# Tuning a minibinder against a plant Copia-like protein

The surface covered by this 64-residue minibinder is largely helical, with aromatic and aliphatic side chains bordered by polar and positively charged ones. It belongs to a retrotransposon Copia-like N-terminal domain-containing protein from flowering plants (Magnoliopsida).

Target sequence: MPSSSDQFENGTNPYYLHQSDSPGTVLVTQPLVSDNYNSWKRSMIKALSAKNKLGFVDGSLTAPDSTSTLFSSWTRANNMVNSWILNSVSKDIAASLLYHSTAAAIWKDLEDRFAQNNGPRIFQLKKKLSDLVQGSMSVTTYYTQLKIIWDELVSVRPFCTCLQCNCGGI

Starting binder: SKFEEIVEELIEEYKDLPPPELKEIVIAKAMVAAGLISDLFDELLSMSFEEIEETVERIIKELN

Structure prediction before any mutation:
């Protein structure tokens, strides 16, 4: 069978870079600063989706093996998306992102830093957990109630995965 | 670890329960107890629920 070139459409090939695409392109009117993450994210998702590059930030377009014939194309597209993200954030934020090699890693870092703080909800859920007593519940009912609370705690928890900086995810 | 110590104590406390109920009550009680201990709470949130279940199942098998 011929390669994907016979079925190739510019709008469906996620590695394709249009002639007008440039690493200097600014995709959003307001750069990311400390308090506009949700608005910035919505704008960036729309822009990346329009360029068929959303897969680079949501993790669905991971790097092929370095020996693959697609690796060079993936790398160029990933680096283009990296440049777009770096140009869409303030200079201070951009400086802190330079060591990530993938658009997905940059996107995750920004999400971890700037997603809405759920501290009050975490406190409420910790209280619900500490107040959870079995009483007359069956073991299975008690277990299920615990799991409901725990699943919500996991969904709202802050993340820090850096093992080298001693931040510990406090 | 402190979580495993709590699990071991709970297994002894509830050892008369059938194995499916023993696993469930030990998980639930250990996680409630861990929620009262700040360092342990953060440790457990870094684990998937499946990893927590597997840890408890392993300890039950090791003690029985």
């Amino acid at each position: 069978m011929p390669s994907s070139s016979d079925q190739f459409e510019n709008g469906t090939n996620p590695y394709y870079l249009h002639q007008s695409d440039s690493p200097g392109t600014v995709l959003v009117t307001q750069p990311l600063v400390s308090d506009n993450y949700n608005s910035w994210k919505r704008s960036m998702i729309k822009a990346l989706s329009a360029k068929n590059k959303l897969g680079f930030v949501d993790g669905s377009l991971t790097a092929p093996d370095s020996t693959s014939t697609l690796f060079s194309s993936w790398t160029r597209a990933n680096n283009m998306v990296n440049s777009w993200i770096l140009n869409s954030v303030s200079k201070d934020i951009a400086a802190s992102l330079l060591y990530h090699s993938t658009a997905a890693a940059i996107w995750k870092d920004l999400e971890d830093r700037f997603a809405q703080n759920n501290g009050p909800r975490i406190f409420q859920l910790k209280k619900k957990l500490s107040d959870l007593v079995q009483g007359s519940m069956s073991v299975t009912t008690y277990y299920t109630q615990l799991k409901i609370i725990w699943d919500e705690l996991v969904s709202v928890r802050p993340f820090c995965t850096c093992l080298q900086c001693n931040c510990g995810g406090i | 670890s402190k979580f495993e110590e709590i699990v071991e104590e709970l297994i002894e406390e509830y050892k008369d329960l059938p194995p499916p109920e023993l696993k469930e009550i030990v998980i639930a009680k250990a996680m409630v107890a861990a929620g009262l201990i700040s360092d342990l709470f953060d440790e457990l949130l870094s684990m998937s629920f499946e990893e927590i279940e597997e840890t408890v199942e392993r300890i039950i098998k090791e003690l029985n």

All structures and binding changes here were computed from predicted complexes, not measured. Each mutant was built from, and compared with, the best design so far, called the incumbent. Changes always refer to the binder, and residues numbered above 100 belong to the target.

## V32L

V32, in the binder's second helix, only grazed L129, L132, Y142 and L146. Predicted binding was weaker with leucine, and the mutant could not be placed reliably on the target. The longer side chain may have lacked room.

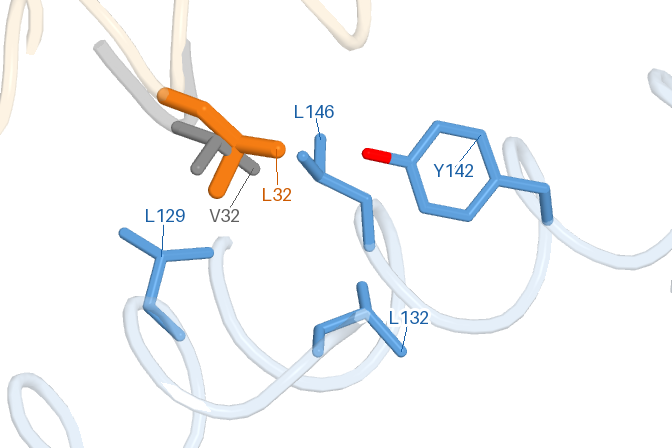
V32L near L129, L132, Y142 and L146, with the old side chain gray, the new one orange and target residues blue. These views use one predicted model apiece and draw its polar contacts as dashes; the text counts only contacts that most of the models share.

## E24V + V32L + L45D

Alongside V32L, this mutant replaced E24, which hydrogen-bonded to T140 and rested against Y143, and third-helix L45, which lay against W150 and L153 and made a backbone hydrogen bond to R157. It was predicted to bind far worse. No dependable pose emerged, and the loss could not be divided among the changes.

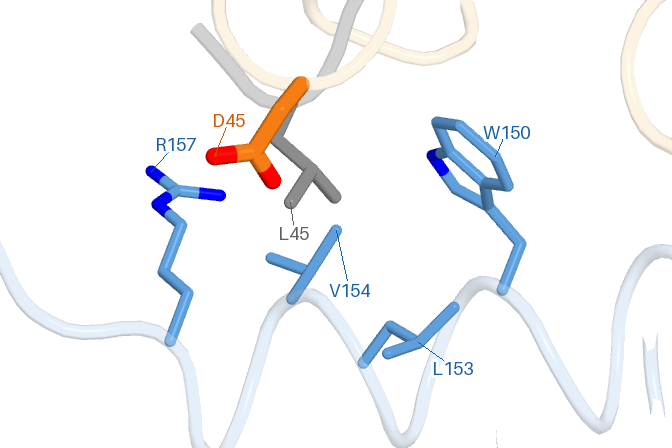
L45D near W150, L153, V154 and R157, with the mutant laid onto the earlier design's pose.

## L36F

L36, at the end of the second helix, leaned on S130. Phenylalanine was predicted to boost binding, and this mutant became the incumbent. F36 still met S130, while the binder's A28, V32 and A34 gained contacts with Y143, L146 and W150, respectively, and some other packing was lost. The ring may have helped by reseating the helix.

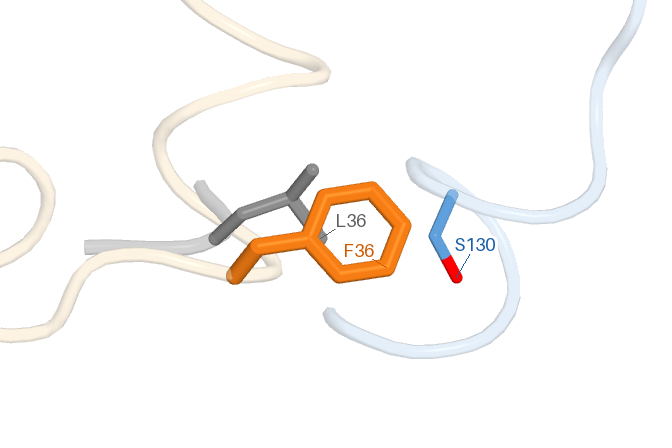
L36F beside the target's S130.

## F41E

In the third helix, F41 nestled against I122, K126 and L153. Glutamate here was computed to be unfavorable. It formed a salt bridge with K126, but that apparently did not repay the loss of the ring's hydrophobic packing.

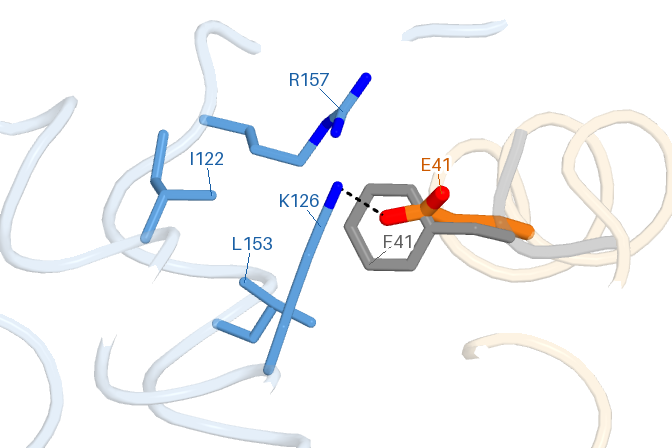
F41E with I122, K126, L153 and R157.

## E24I

The second helix's E24 lay against T140 and Y143 and hydrogen-bonded to the threonine. With isoleucine, predicted binding was much weaker. I24 touched V139 and Y143, but its side chain could not hydrogen-bond, and the binder's E21 lost V139 while L45 lost packing against R157. The polar link to T140 probably helped position the binder.

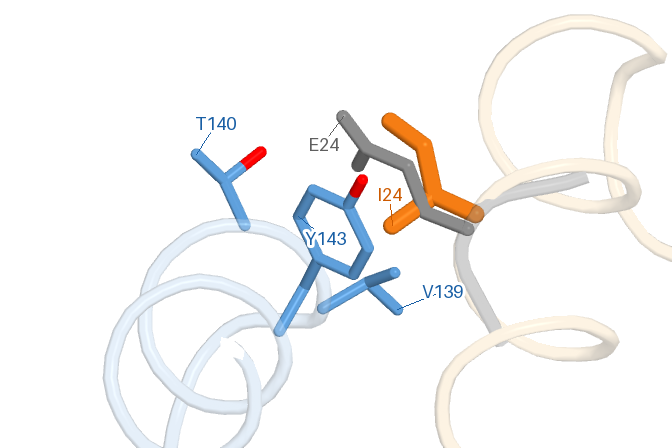
E24I with V139, T140 and Y143.

## D42E

D42, in the third helix, formed a salt bridge with R157. Lengthening it to glutamate left predicted binding essentially unchanged, and the incumbent stayed. E42 kept the bridge, suggesting that either acid could reach the flexible arginine.

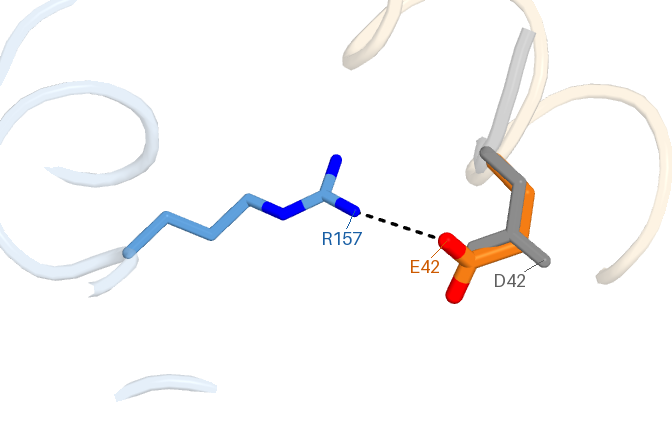
D42E beside the target's R157.

## I25L + K29A + A34Y

Along the second helix, I25 touched V139 and Y142, K29 lay against Y142, and A34 met W150. Together, the changes were predicted to diminish binding sharply. The model found no trustworthy arrangement of the complex. Lost packing at position 29 or crowding by tyrosine at 34 could have contributed, but neither was tested alone.

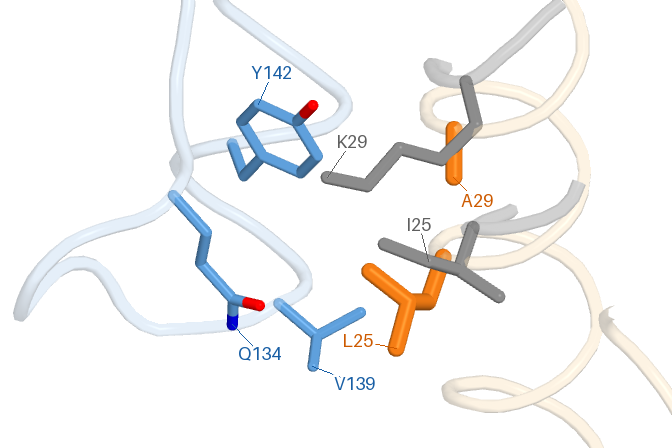
I25L and K29A near Q134, V139 and Y142.

## E24W + I27L + A34K

On the same helix, E24 held its hydrogen bond to T140, both E24 and I27 touched Y143, and A34 faced W150. This combination was computed to be strongly unfavorable, and its pose was uncertain. Removing E24 had already been costly on its own, and a charged lysine beside W150 may have added to the penalty.

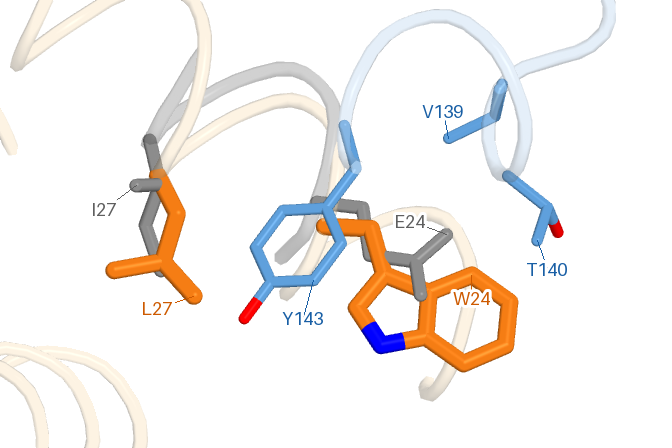
E24W and I27L near V139, T140 and Y143.

## G35A

G35, late in the second helix, made only glancing contact with K126. The alanine mutant was predicted to bind better and took over as incumbent, retaining L36F. Its methyl group rested against K126. Lysine offers a hydrocarbon stalk for such packing, and alanine also generally stabilizes helices better than glycine.

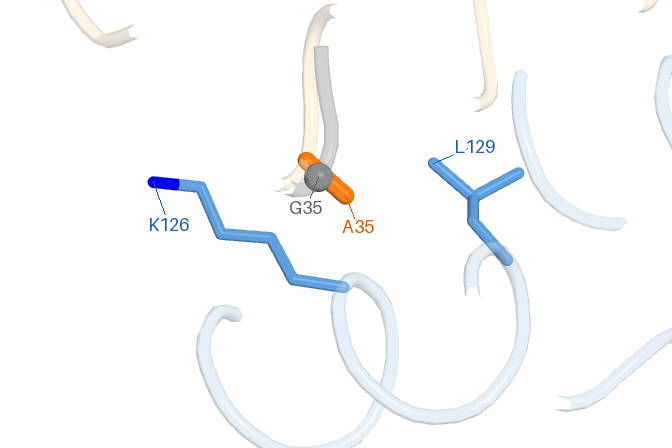
G35A with K126 and L129.

## I25M + I27L + S38E

I25 touched V139 and Y142, I27 touched Y143, and S38, in the third helix, had no lasting target contact. Predicted binding was stronger, so all three changes joined the incumbent.

M25 and L27 kept their predecessors' partners, and E38 formed a salt bridge with K126. The binder's M31 gained Y143, L146 and K147, while L45 lost V154. Unlike F41E, this mutant paired an acid with K126 without giving up a ring. That may have helped, though credit belonged to the changes as a set.

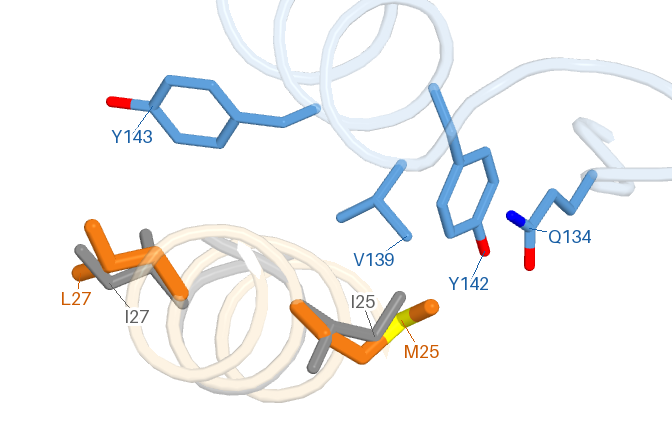
I25M and I27L with Q134, V139, Y142 and Y143.

## E24V + L27I + L45D

In the incumbent, E24 engaged T140 and Y143, L27 lay against Y143, and L45 contacted W150 and R157. The mutant was predicted to bind much worse. V24 touched V139 and Y143 without the T140 hydrogen bond, I27 hardly reached Y143, and D45 traded the leucine's partners for a salt bridge with the target's R42. The binder's F49 also lost K147 and W150. New hydrogen bonds from its K29 and A35 apparently could not offset these combined losses.

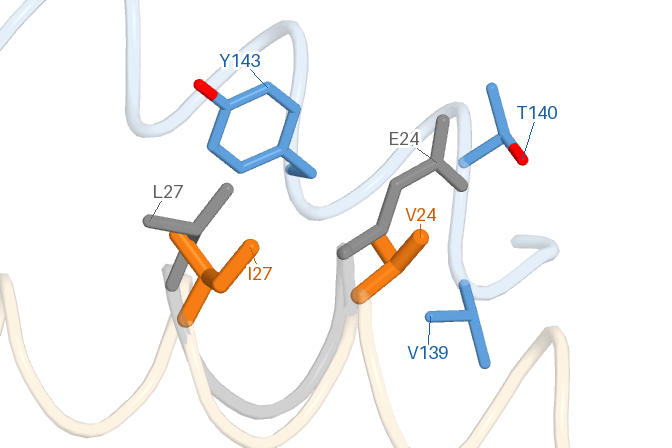
E24V and L27I with V139, T140 and Y143.

## F49P

F49, in the fourth helix, spanned Y143, K147 and W150. Proline was predicted to diminish binding. It made no persistent target contact, although the binder's F41 picked up W150 and L45 regained V154. Losing the broad aromatic surface was the likely cost, and proline may also have disturbed the helix.

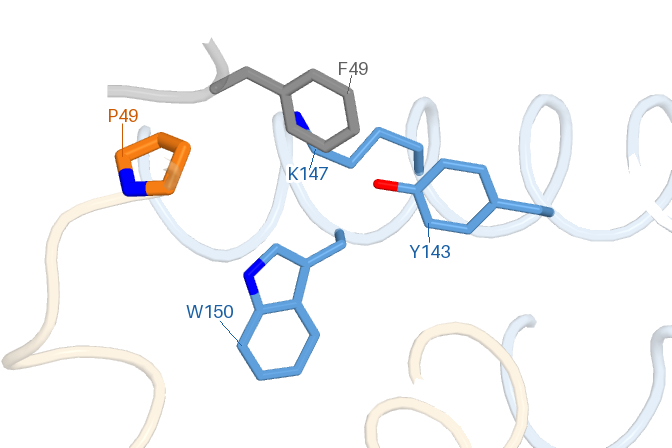
F49P with Y143, K147 and W150.

## A35P + S46A + F49Y

A35 rested on K126, third-helix S46 brushed R157, and F49 covered Y143, K147 and W150. Predicted binding was weaker for the combination. P35 touched K126 and L129, while A46 had no stable partner. Y49 kept K147 and W150, lost Y143, and hydrogen-bonded to D151 and the K147 backbone.

Elsewhere, the binder lost E38's salt bridge, M25's contact with Y142 and L45's backbone hydrogen bond. Proline might have distorted the second helix, but no single change could be blamed.

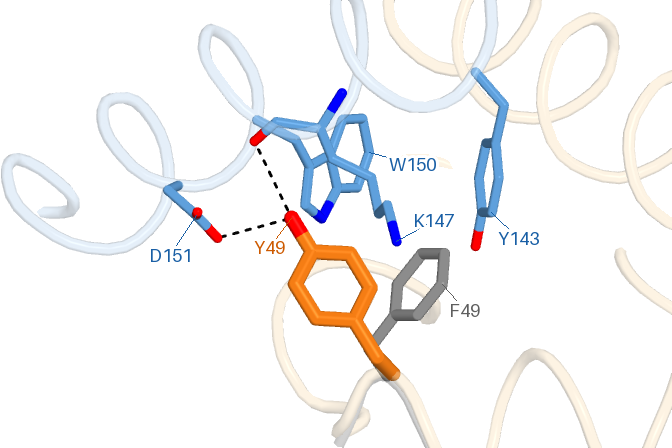
F49Y with Y143, K147, W150 and D151, with the old binder laid onto the new pose.

## M25L

M25 lay against V139 and Y142. Leucine in its place was computed to be unfavorable. L25 kept both partners, but the helix's other contacts shifted: the binder's A28 and M31 lost Y143 and E24 lost packing against T140, while new contacts formed with L132, Y142 and L146. Unbranched methionine may have let the helix sit more comfortably.

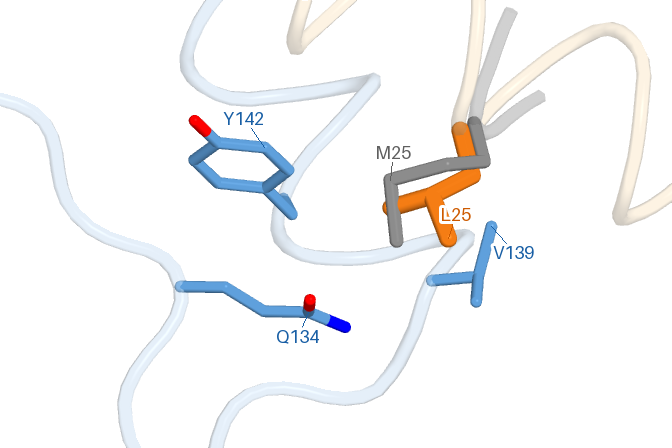
M25L with Q134, V139 and Y142.

## V32M

V32 by now sat against L146. The methionine mutant was predicted to bind worse. M32 reached L129 and S130 as well as L146, but the binder's F49 lost W150 amid other shifts. As with V32L, the result suggested limited room for a longer side chain.

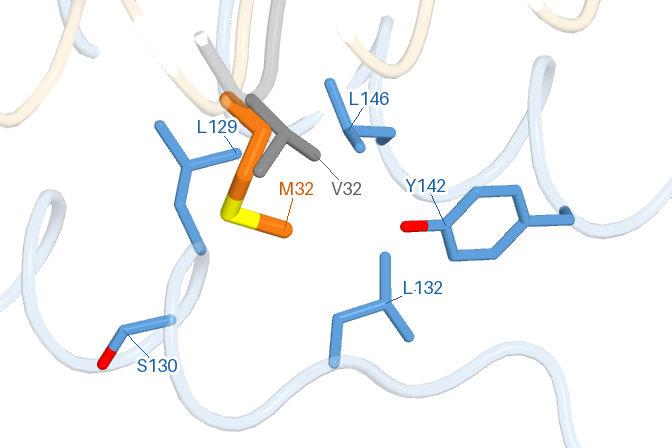
V32M among L129, S130, L132, Y142 and L146.

## L27M

L27, in the second helix, rested against Y143. With methionine, predicted binding was weaker. M27 still touched Y143 and the binder's F41 gained I122, so the contacts offered no clear explanation.

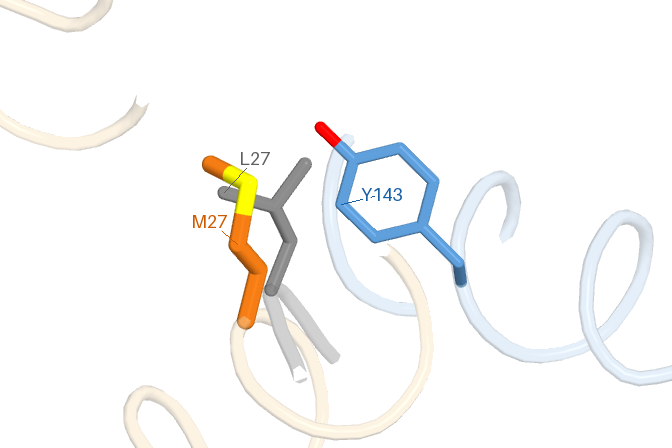
L27M beside the target's Y143.

## The resulting design

The best design carried I25M + I27L + G35A + L36F + S38E. It was predicted to bind far better than the starting binder, and its interface was modelled with confidence.

Final binder: SKFEEIVEELIEEYKDLPPPELKEMVLAKAMVAAAFIEDLFDELLSMSFEEIEETVERIIKELN

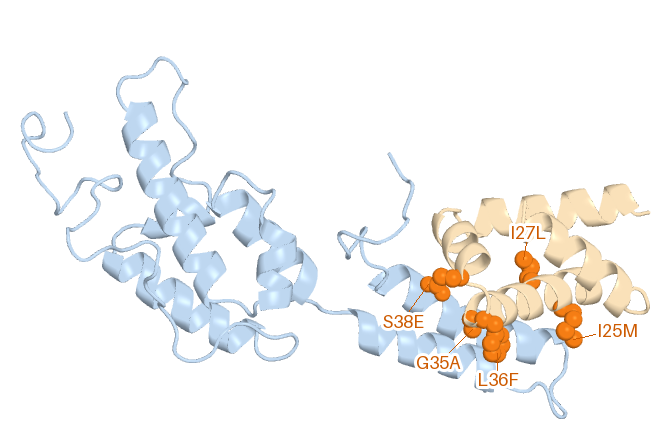
The whole final complex, with the target pale blue, the binder pale orange and side chains that differ from the start as orange spheres.

## What this target wants from a binder

The predictions favored hydrophobic coverage of the target's V139, Y142, Y143, L146 and W150. The binder's second helix supplied much of it through M25, L27, A28, M31, V32 and A34, with L44, L45 and F49 also meeting W150. Shape mattered: methionine was preferred to leucine at 25, leucine to methionine at 27, and compact valine to either at 32. Alanine suited position 35 beside K126, and phenylalanine suited 36, 41 and 49.

Among polar contacts, the predictions favored keeping the binder's E24 to hydrogen-bond with T140. Either acid served at position 42 opposite R157, and E38, opposite K126, was part of a favorable combination.

They argued against hydrophobic replacements for E24, longer side chains at 32, proline at 49 and trading F41's packing for a salt bridge. Bulky residues at 34, proline at 35 and aspartate at 45 appeared only in unfavorable combinations, so the case against each was less certain.